The starting design was a 125-residue nanobody that sat against a bacterial helix-turn-helix domain-containing protein, holding it mainly with CDR2 and CDR3.

Target: MQTQRDPDYYDRLIDEKEAASYLCYSVRALQNWRVRGGGPLFIKVSGRSVRYTRRDLQQWIADKRVANTGAALS

Starting nanobody: QVQLQESGGGLVQPGSSLRLSCAASGFTFSEHSMHWVRQAPGKGPEWVSIIYRSSSSSNYATSVKGRFSISRDNPSKTLYLQMNSLRPEDSAVYYCARLKRSRYPSHREIKLDYRGQGTQVTVSS

Predicted complex (target, then binder):
């Protein structure tokens, strides 16, 4: 991963297939999260088309780790 | 205060070109990916294009790819949209926007944050 060669790598809009691959989840997992909530932030771009950014995916992973340890932080 | 002012729209015939401009202020323009969205009467907003911070990378909705070109000038805090080969279905109010992420965990859809009055593009034979 070379953010210095591609300054937009983390902010580039990626589709749900690429987002699922990045997270090592299935596309269906992402779809289910969009319906029930609790998944990564997403952007609707037309009709049912959605996009993600790697920055939001990384933040979502970080938030899940903090939430999982957050019960122990109090 | 964040301000976005669009200009350059008009009434044109099919096949014509227009260049839209968006003057931005009240935020660090160079740190944000910038977007164009459009809204036809009775429809929701439709995303058109993005240009990333580096200005070397952009992407487009399928319906405009090959006809529209987005660009930015970070020193002047100005976003542009060159629209070529205009079609009647391109008629809409065009807005420039940035992404707005909700602070609330339950709000997982990022909204396009467009605040200007927009600029009307009407393509009519």
């Amino acid at each position: 991963m070379q953010t210095q060669r591609d300054p937009d790598y983390y902010d580039r809009l990626i589709d749900e297939k690429e987002a699922a691959s990045y997270l090592c989840y299935s596309v269906r997992a992402l779809q289910n999260w969009r319906v029930r909530g609790g998944g990564p932030l997403f952007i609707k771009v037309s009709g049912r088309s959605v996009r993600y950014t790697r920055r939001d995916l990384q933040q979502w992973i970080a938030d899940k780790r903090v939430a999982n340890t957050g019960a122990a932080l109090s | 205060q964040v301000q976005l002012q669009e200009s350059g729209g008009g009434l044109v015939q099919p096949g014509s070109s227009l260049r839209l401009s968006c003057a931005a202020s009240g935020f660090t323009f160079s740190e944000h990916s910038m977007h164009w969205v459009r809204q036809a009467p009775g429809k929701g907003p439709e995303w058109v294009s993005i240009i990333y911070r580096s200005s070397s990378s952009s992407n487009y909705a399928t319906s405009v790819k090959g006809r529209f070109s987005i660009s930015r000038d970070n020193p002047s805090k100005t976003l542009y949209l060159q629209m070529n080969s205009l079609r009647p279905e391109d008629s809409a109010v065009y807005y420039c926007a940035r992404l707005k992420r909700s602070r609330y965990p339950s709000h997982r859809e990022i909204k396009l944050d467009y605040r200007g009055q927009g600029t009307q593009v009407t393509v009519s034979s």

Every structure and effect described here was predicted by computation, not measured. Numbering runs sequentially along each chain and follows no antibody scheme.

The binder's CDR2 met a largely polar patch made of target P7, D8, D11, R12 and L13. CDR3 ran along a more hydrophobic stretch, target L41, F42 and I43, and its R101 formed a salt bridge with target D56. From the framework, W47 rested on target V45. Each variant was compared with the parent sequence, meaning the best design up to that point.

The first variant, L99I, altered a CDR3 leucine that lay against target I43. It was predicted to bind more loosely and was dropped. No reliable pose emerged, so the contacts offer no explanation, although isoleucine branches closer to the backbone and may fit the same space less well.

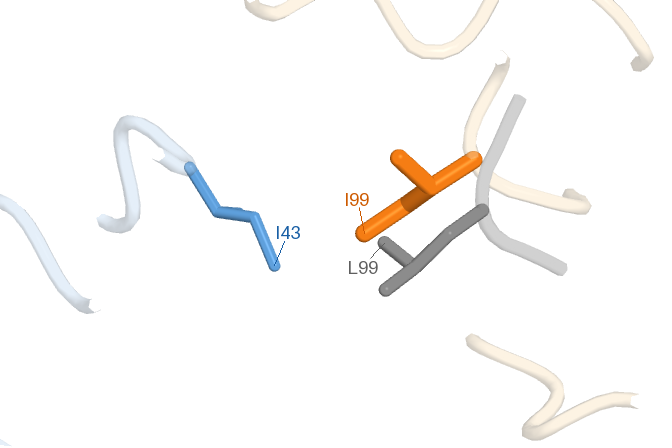
L99I beside target I43, with the old side chain in gray, the new one in orange and the target in blue. Each close-up shows one of several predicted models, with close polar atoms joined by dashes; only those that persist from model to model count as bonds in the text.

Y52M replaced a CDR2 tyrosine that contacted target D8, D11 and R12 and hydrogen-bonded to the backbone of L13. For predicted binding, the mutation was strongly detrimental, and the tyrosine stayed. The variant could not be placed with confidence. Methionine has neither a flat ring nor a hydroxyl, so both packing and hydrogen bonding may have suffered.

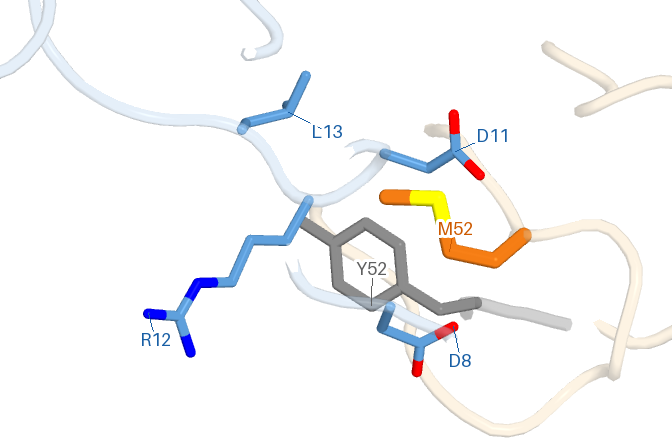
Y52M among target D8, D11, R12 and L13.

Next door, R53F changed an arginine that formed a salt bridge with target D11 but also sat near the positive charge of target R55. The variant lost predicted affinity and was set aside. Its pose was uncertain, but the salt bridge may have been worth more than any relief from repulsion.

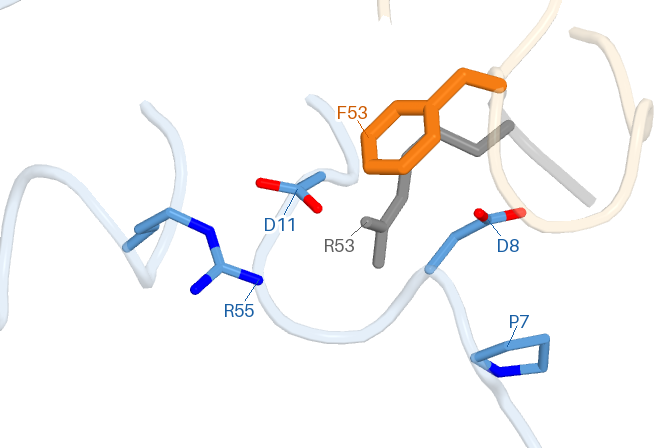
R53F with target P7, D8, D11 and R55.

N59D+R108S changed both loops. Binder N59 had no steady partner, while R108 touched target L41 and F42 and hydrogen-bonded to the backbones of G39 and F42. Modelled binding was stronger, and this became the parent sequence. D59 formed a salt bridge with target R12, and binder S57 gained a hydrogen bond to target D8. S108 gave up L41 but kept both hydrogen bonds, suggesting that they did not require a long side chain. Either mutation could have supplied the gain.

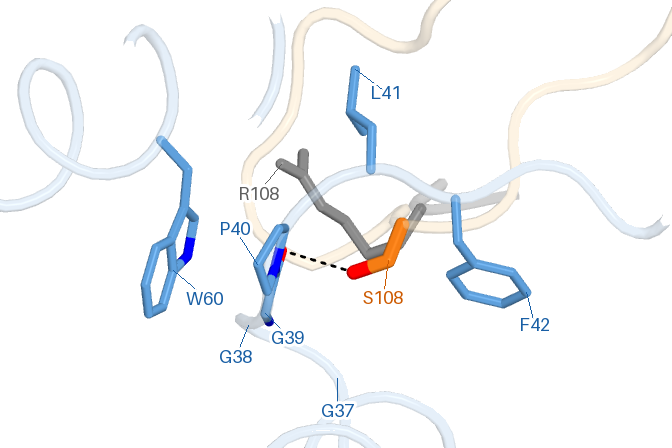
R108S beside target G37 through F42 and W60.

R53Q+I110L altered the arginine paired with target D11 and an isoleucine that lay across target L41, F42 and I43. The pair produced looser predicted binding and was not kept. L110 preserved the isoleucine's contacts, including a backbone hydrogen bond with F42. Q53, however, only grazed target D8 and D11, and binder S54 and S57 lost contacts around target P7 and D8. That points toward the missing charge, though the leucine may have contributed.

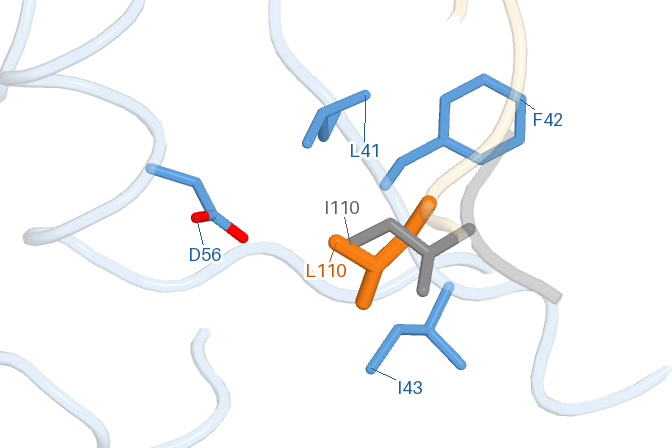
I110L with target L41, F42, I43 and D56.

S54R replaced a CDR2 serine that touched target P7 and hydrogen-bonded to D8 through both backbone and side chain. The variant was predicted to be a far stronger binder and became the parent sequence. R54 kept the backbone bond and lay against both P7 and D8. Binder S55 gained contacts with the same pair, and W47 added a backbone hydrogen bond with target V45, although S57 lost its bond to D8. A long, positive side chain plausibly suits this acidic patch, even though no new salt bridge appeared.

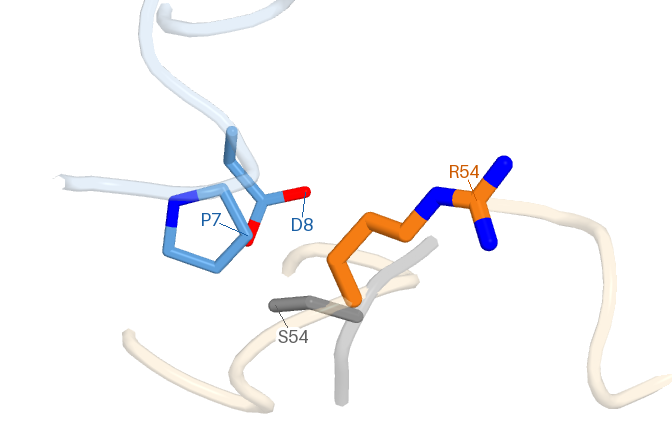
S54R next to target P7 and D8.

L99I was then tried on this parent, where the leucine still rested on target I43. The variant was predicted to bind more loosely, so leucine remained. This time the pose was interpretable: I99 still reached I43, but binder E109 lost contact with target K44. The altered branching may have nudged the rest of CDR3.

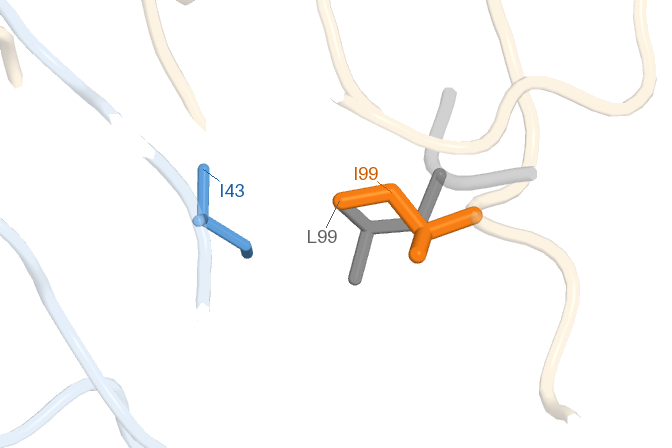
L99I next to target I43.

R54S+S108N removed the arginine lying on target P7 and D8 and enlarged the serine bonded to target G39 and F42. The combination was highly detrimental to computed binding and was discarded. N108 kept those bonds and added contact with target L41, and binder S57 and H107 gained hydrogen bonds, but S55 lost its hold on P7 and D8. The CDR2 change looks the likelier cause, although this variant could not separate the two.

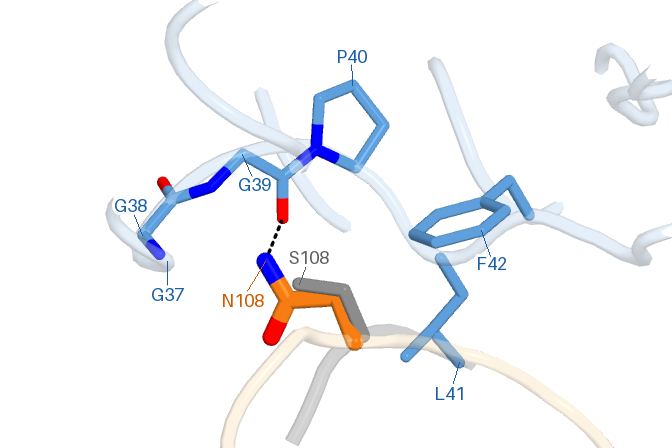
S108N alongside target G37 through F42.

In D59W+P105L, neither original residue was much engaged. Binder D59 by now only brushed target R12, and P105 had no steady contact. The variant lost predicted affinity and was not carried forward. W59 reached target L13, V45 and R51, while L105 skimmed target G38. Meanwhile, binder W47 lost its contact with L13 and its backbone bond with V45. The new tryptophan may have crowded the existing one, or losing proline may have loosened CDR3.

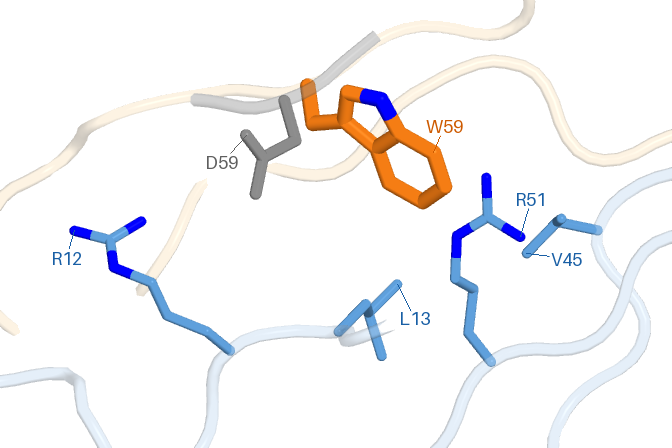
D59W among target R12, L13, V45 and R51.

L112F enlarged a CDR3 leucine that had no consistent contact with the target. Predicted binding was stronger, making this the new parent sequence. F112 settled against target I43, joining binder L99 and I110. The ring probably reached a hydrophobic surface that leucine was too short to cover.

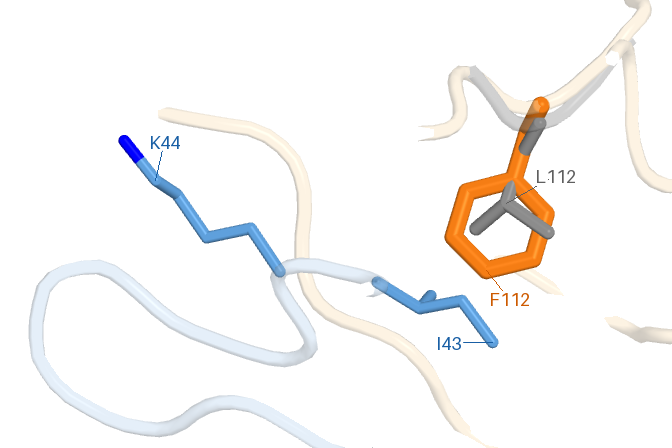
L112F beside target I43 and K44.

Y52R+R53N changed both the tyrosine bonded to target L13 and the arginine paired with target D11. It produced much looser modelled binding, and the parent stood. With no trustworthy pose the cause is uncertain, but an arginine one position earlier apparently could not stand in for the original pair.

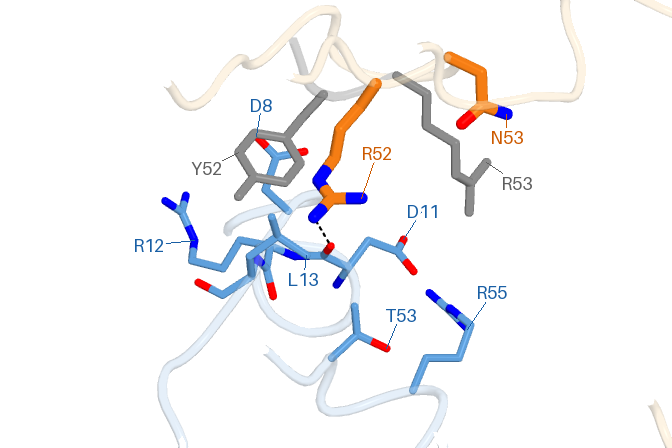
Y52R+R53N with target D8, D11, R12, L13, T53 and R55.

Y52M was also tried on the updated parent, whose tyrosine still lay on target D8, D11 and R12 and bonded to L13. The variant was predicted to be a far weaker binder and was dropped. Methionine touched the same three residues but made no bond to L13. Binder R54 and S55 also lost their backbone bonds to D8, though S56 gained a hydrogen bond there. The tyrosine seems both to anchor the loop and to position its neighbors.

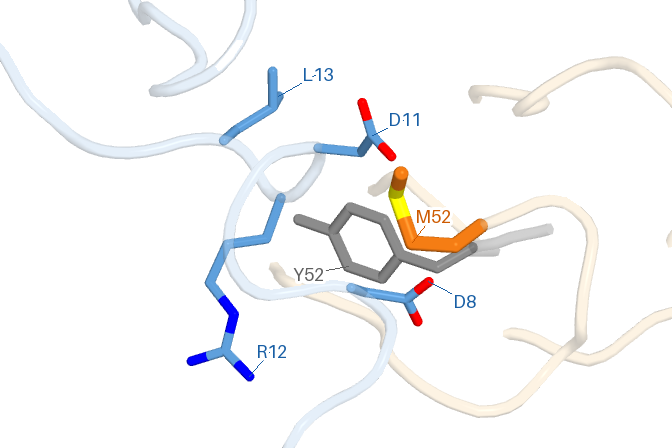
Y52M against target D8, D11, R12 and L13.

S55D+L99G replaced a serine hydrogen-bonded to target D8 and the leucine on target I43. This variant was predicted to bind far more loosely, and neither mutation was kept. No dependable pose was found. Aspartate could repel D8, and glycine removes a hydrophobic side chain while adding flexibility, so either might have been responsible.

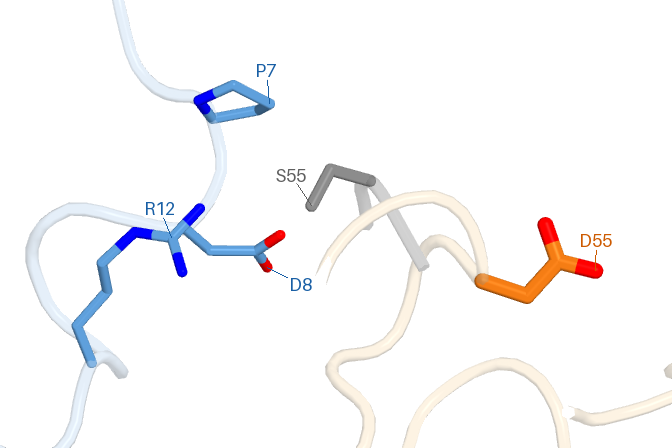
S55D laid onto the earlier design's pose, near target P7, D8 and R12.

H107N changed a CDR3 histidine that made only glancing contact with target L41. It was detrimental to predicted binding, so histidine stayed. N107 just brushed target K44, and the binder shifted: S108 lost its bonds to target G39 and F42, while S102 took up a backbone bond with F42. The histidine may help shape the loop despite touching so little of the target.

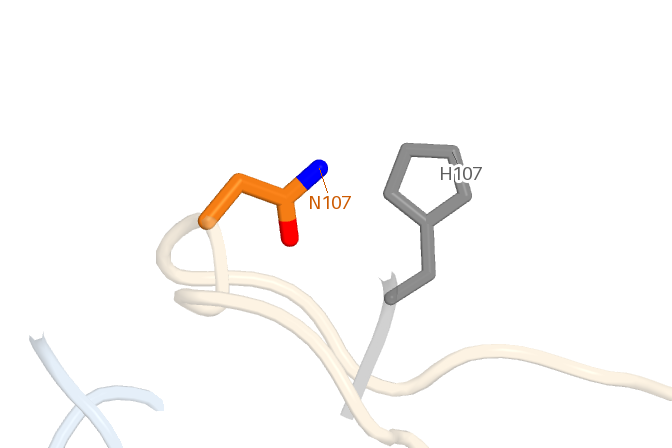
H107N with the old binder laid onto the new pose and no target residue close enough to draw.

I110M swapped out the isoleucine spanning target L41, F42 and I43. The variant lost computed affinity and was set aside. Methionine retained all those contacts and the backbone bond with F42, and binder R101 added packing against target D56, so the contacts do not explain the loss. Isoleucine's stiffer shape may simply fit better.

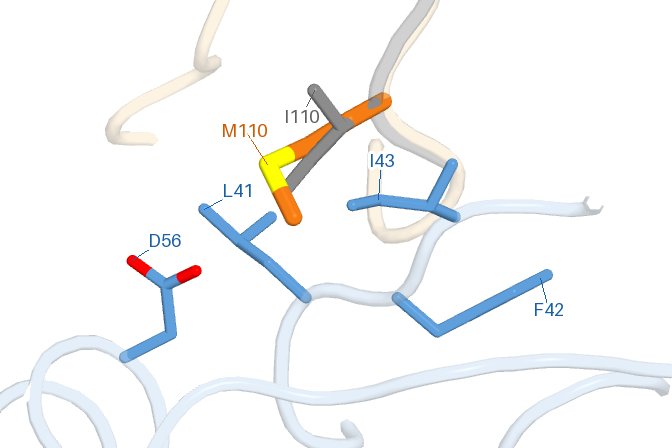
I110M with target L41, F42, I43 and D56.

R54S, now on its own, restored serine in place of the arginine resting on target P7 and D8. Predicted binding was weaker, and arginine was retained. S54 hydrogen-bonded to D8 but lacked the arginine's packing, and binder S55 lost its bonds to D8. This supports the idea that R54 works partly by holding its neighbor in place.

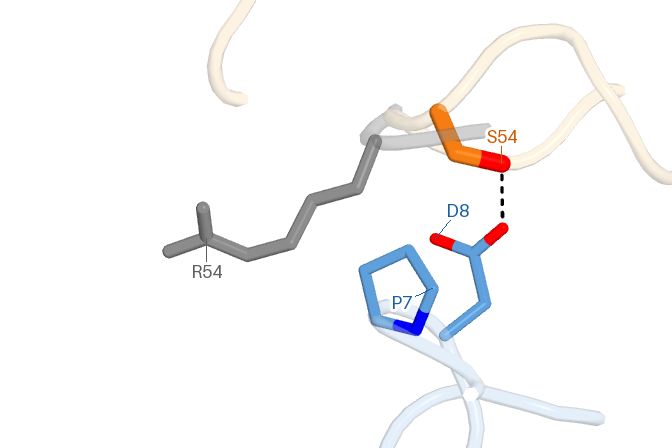
R54S beside target P7 and D8.

The best design overall was S54R+N59D+R108S+L112F, which had a confidently modelled interface and was predicted to bind far more strongly than the start.

Final nanobody: QVQLQESGGGLVQPGSSLRLSCAASGFTFSEHSMHWVRQAPGKGPEWVSIIYRRSSSSDYATSVKGRFSISRDNPSKTLYLQMNSLRPEDSAVYYCARLKRSRYPSHSEIKFDYRGQGTQVTVSS

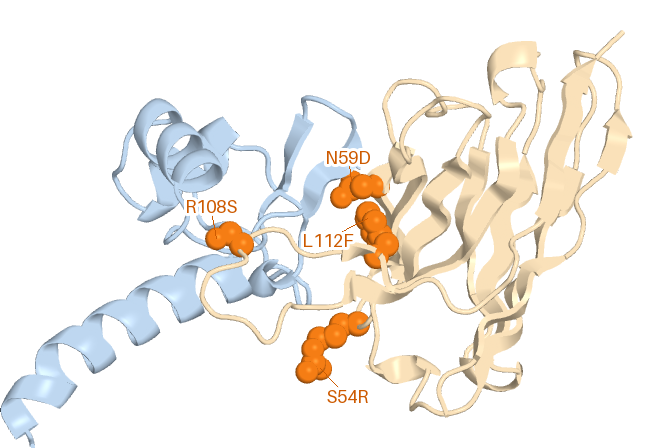
The final complex, with the target in pale blue, the binder in pale orange and the side chains that differ from the start as orange spheres.

The predictions favor a binder that covers two patches of this target. At the polar patch around target D8 and D11, they favor tyrosine at binder position 52 for packing and a hydrogen bond, arginine at 53 for the salt bridge, and arginine at 54 to lie across target P7 and D8. Serine at 55 adds hydrogen bonds, while binder W47 and I50 cover nearby target L13.

Along target L41 to I43, they favor hydrophobic side chains of particular shapes: leucine at binder position 99, isoleucine at 110 and phenylalanine at 112. Backbone bonds from 108 and 110 to target F42, and the salt bridge from R101 to target D56, complete that side. Binder S108 and D59 were favored as a pair, though the D59 salt bridge did not persist.

The predictions argue against replacing the binder's Y52, removing the positive side chains at 53 or 54, or disturbing H107, and more tentatively against bulk at 59 or acid at 55. Even conservative swaps at 99 and 110 lowered predicted affinity while touching the same target residues.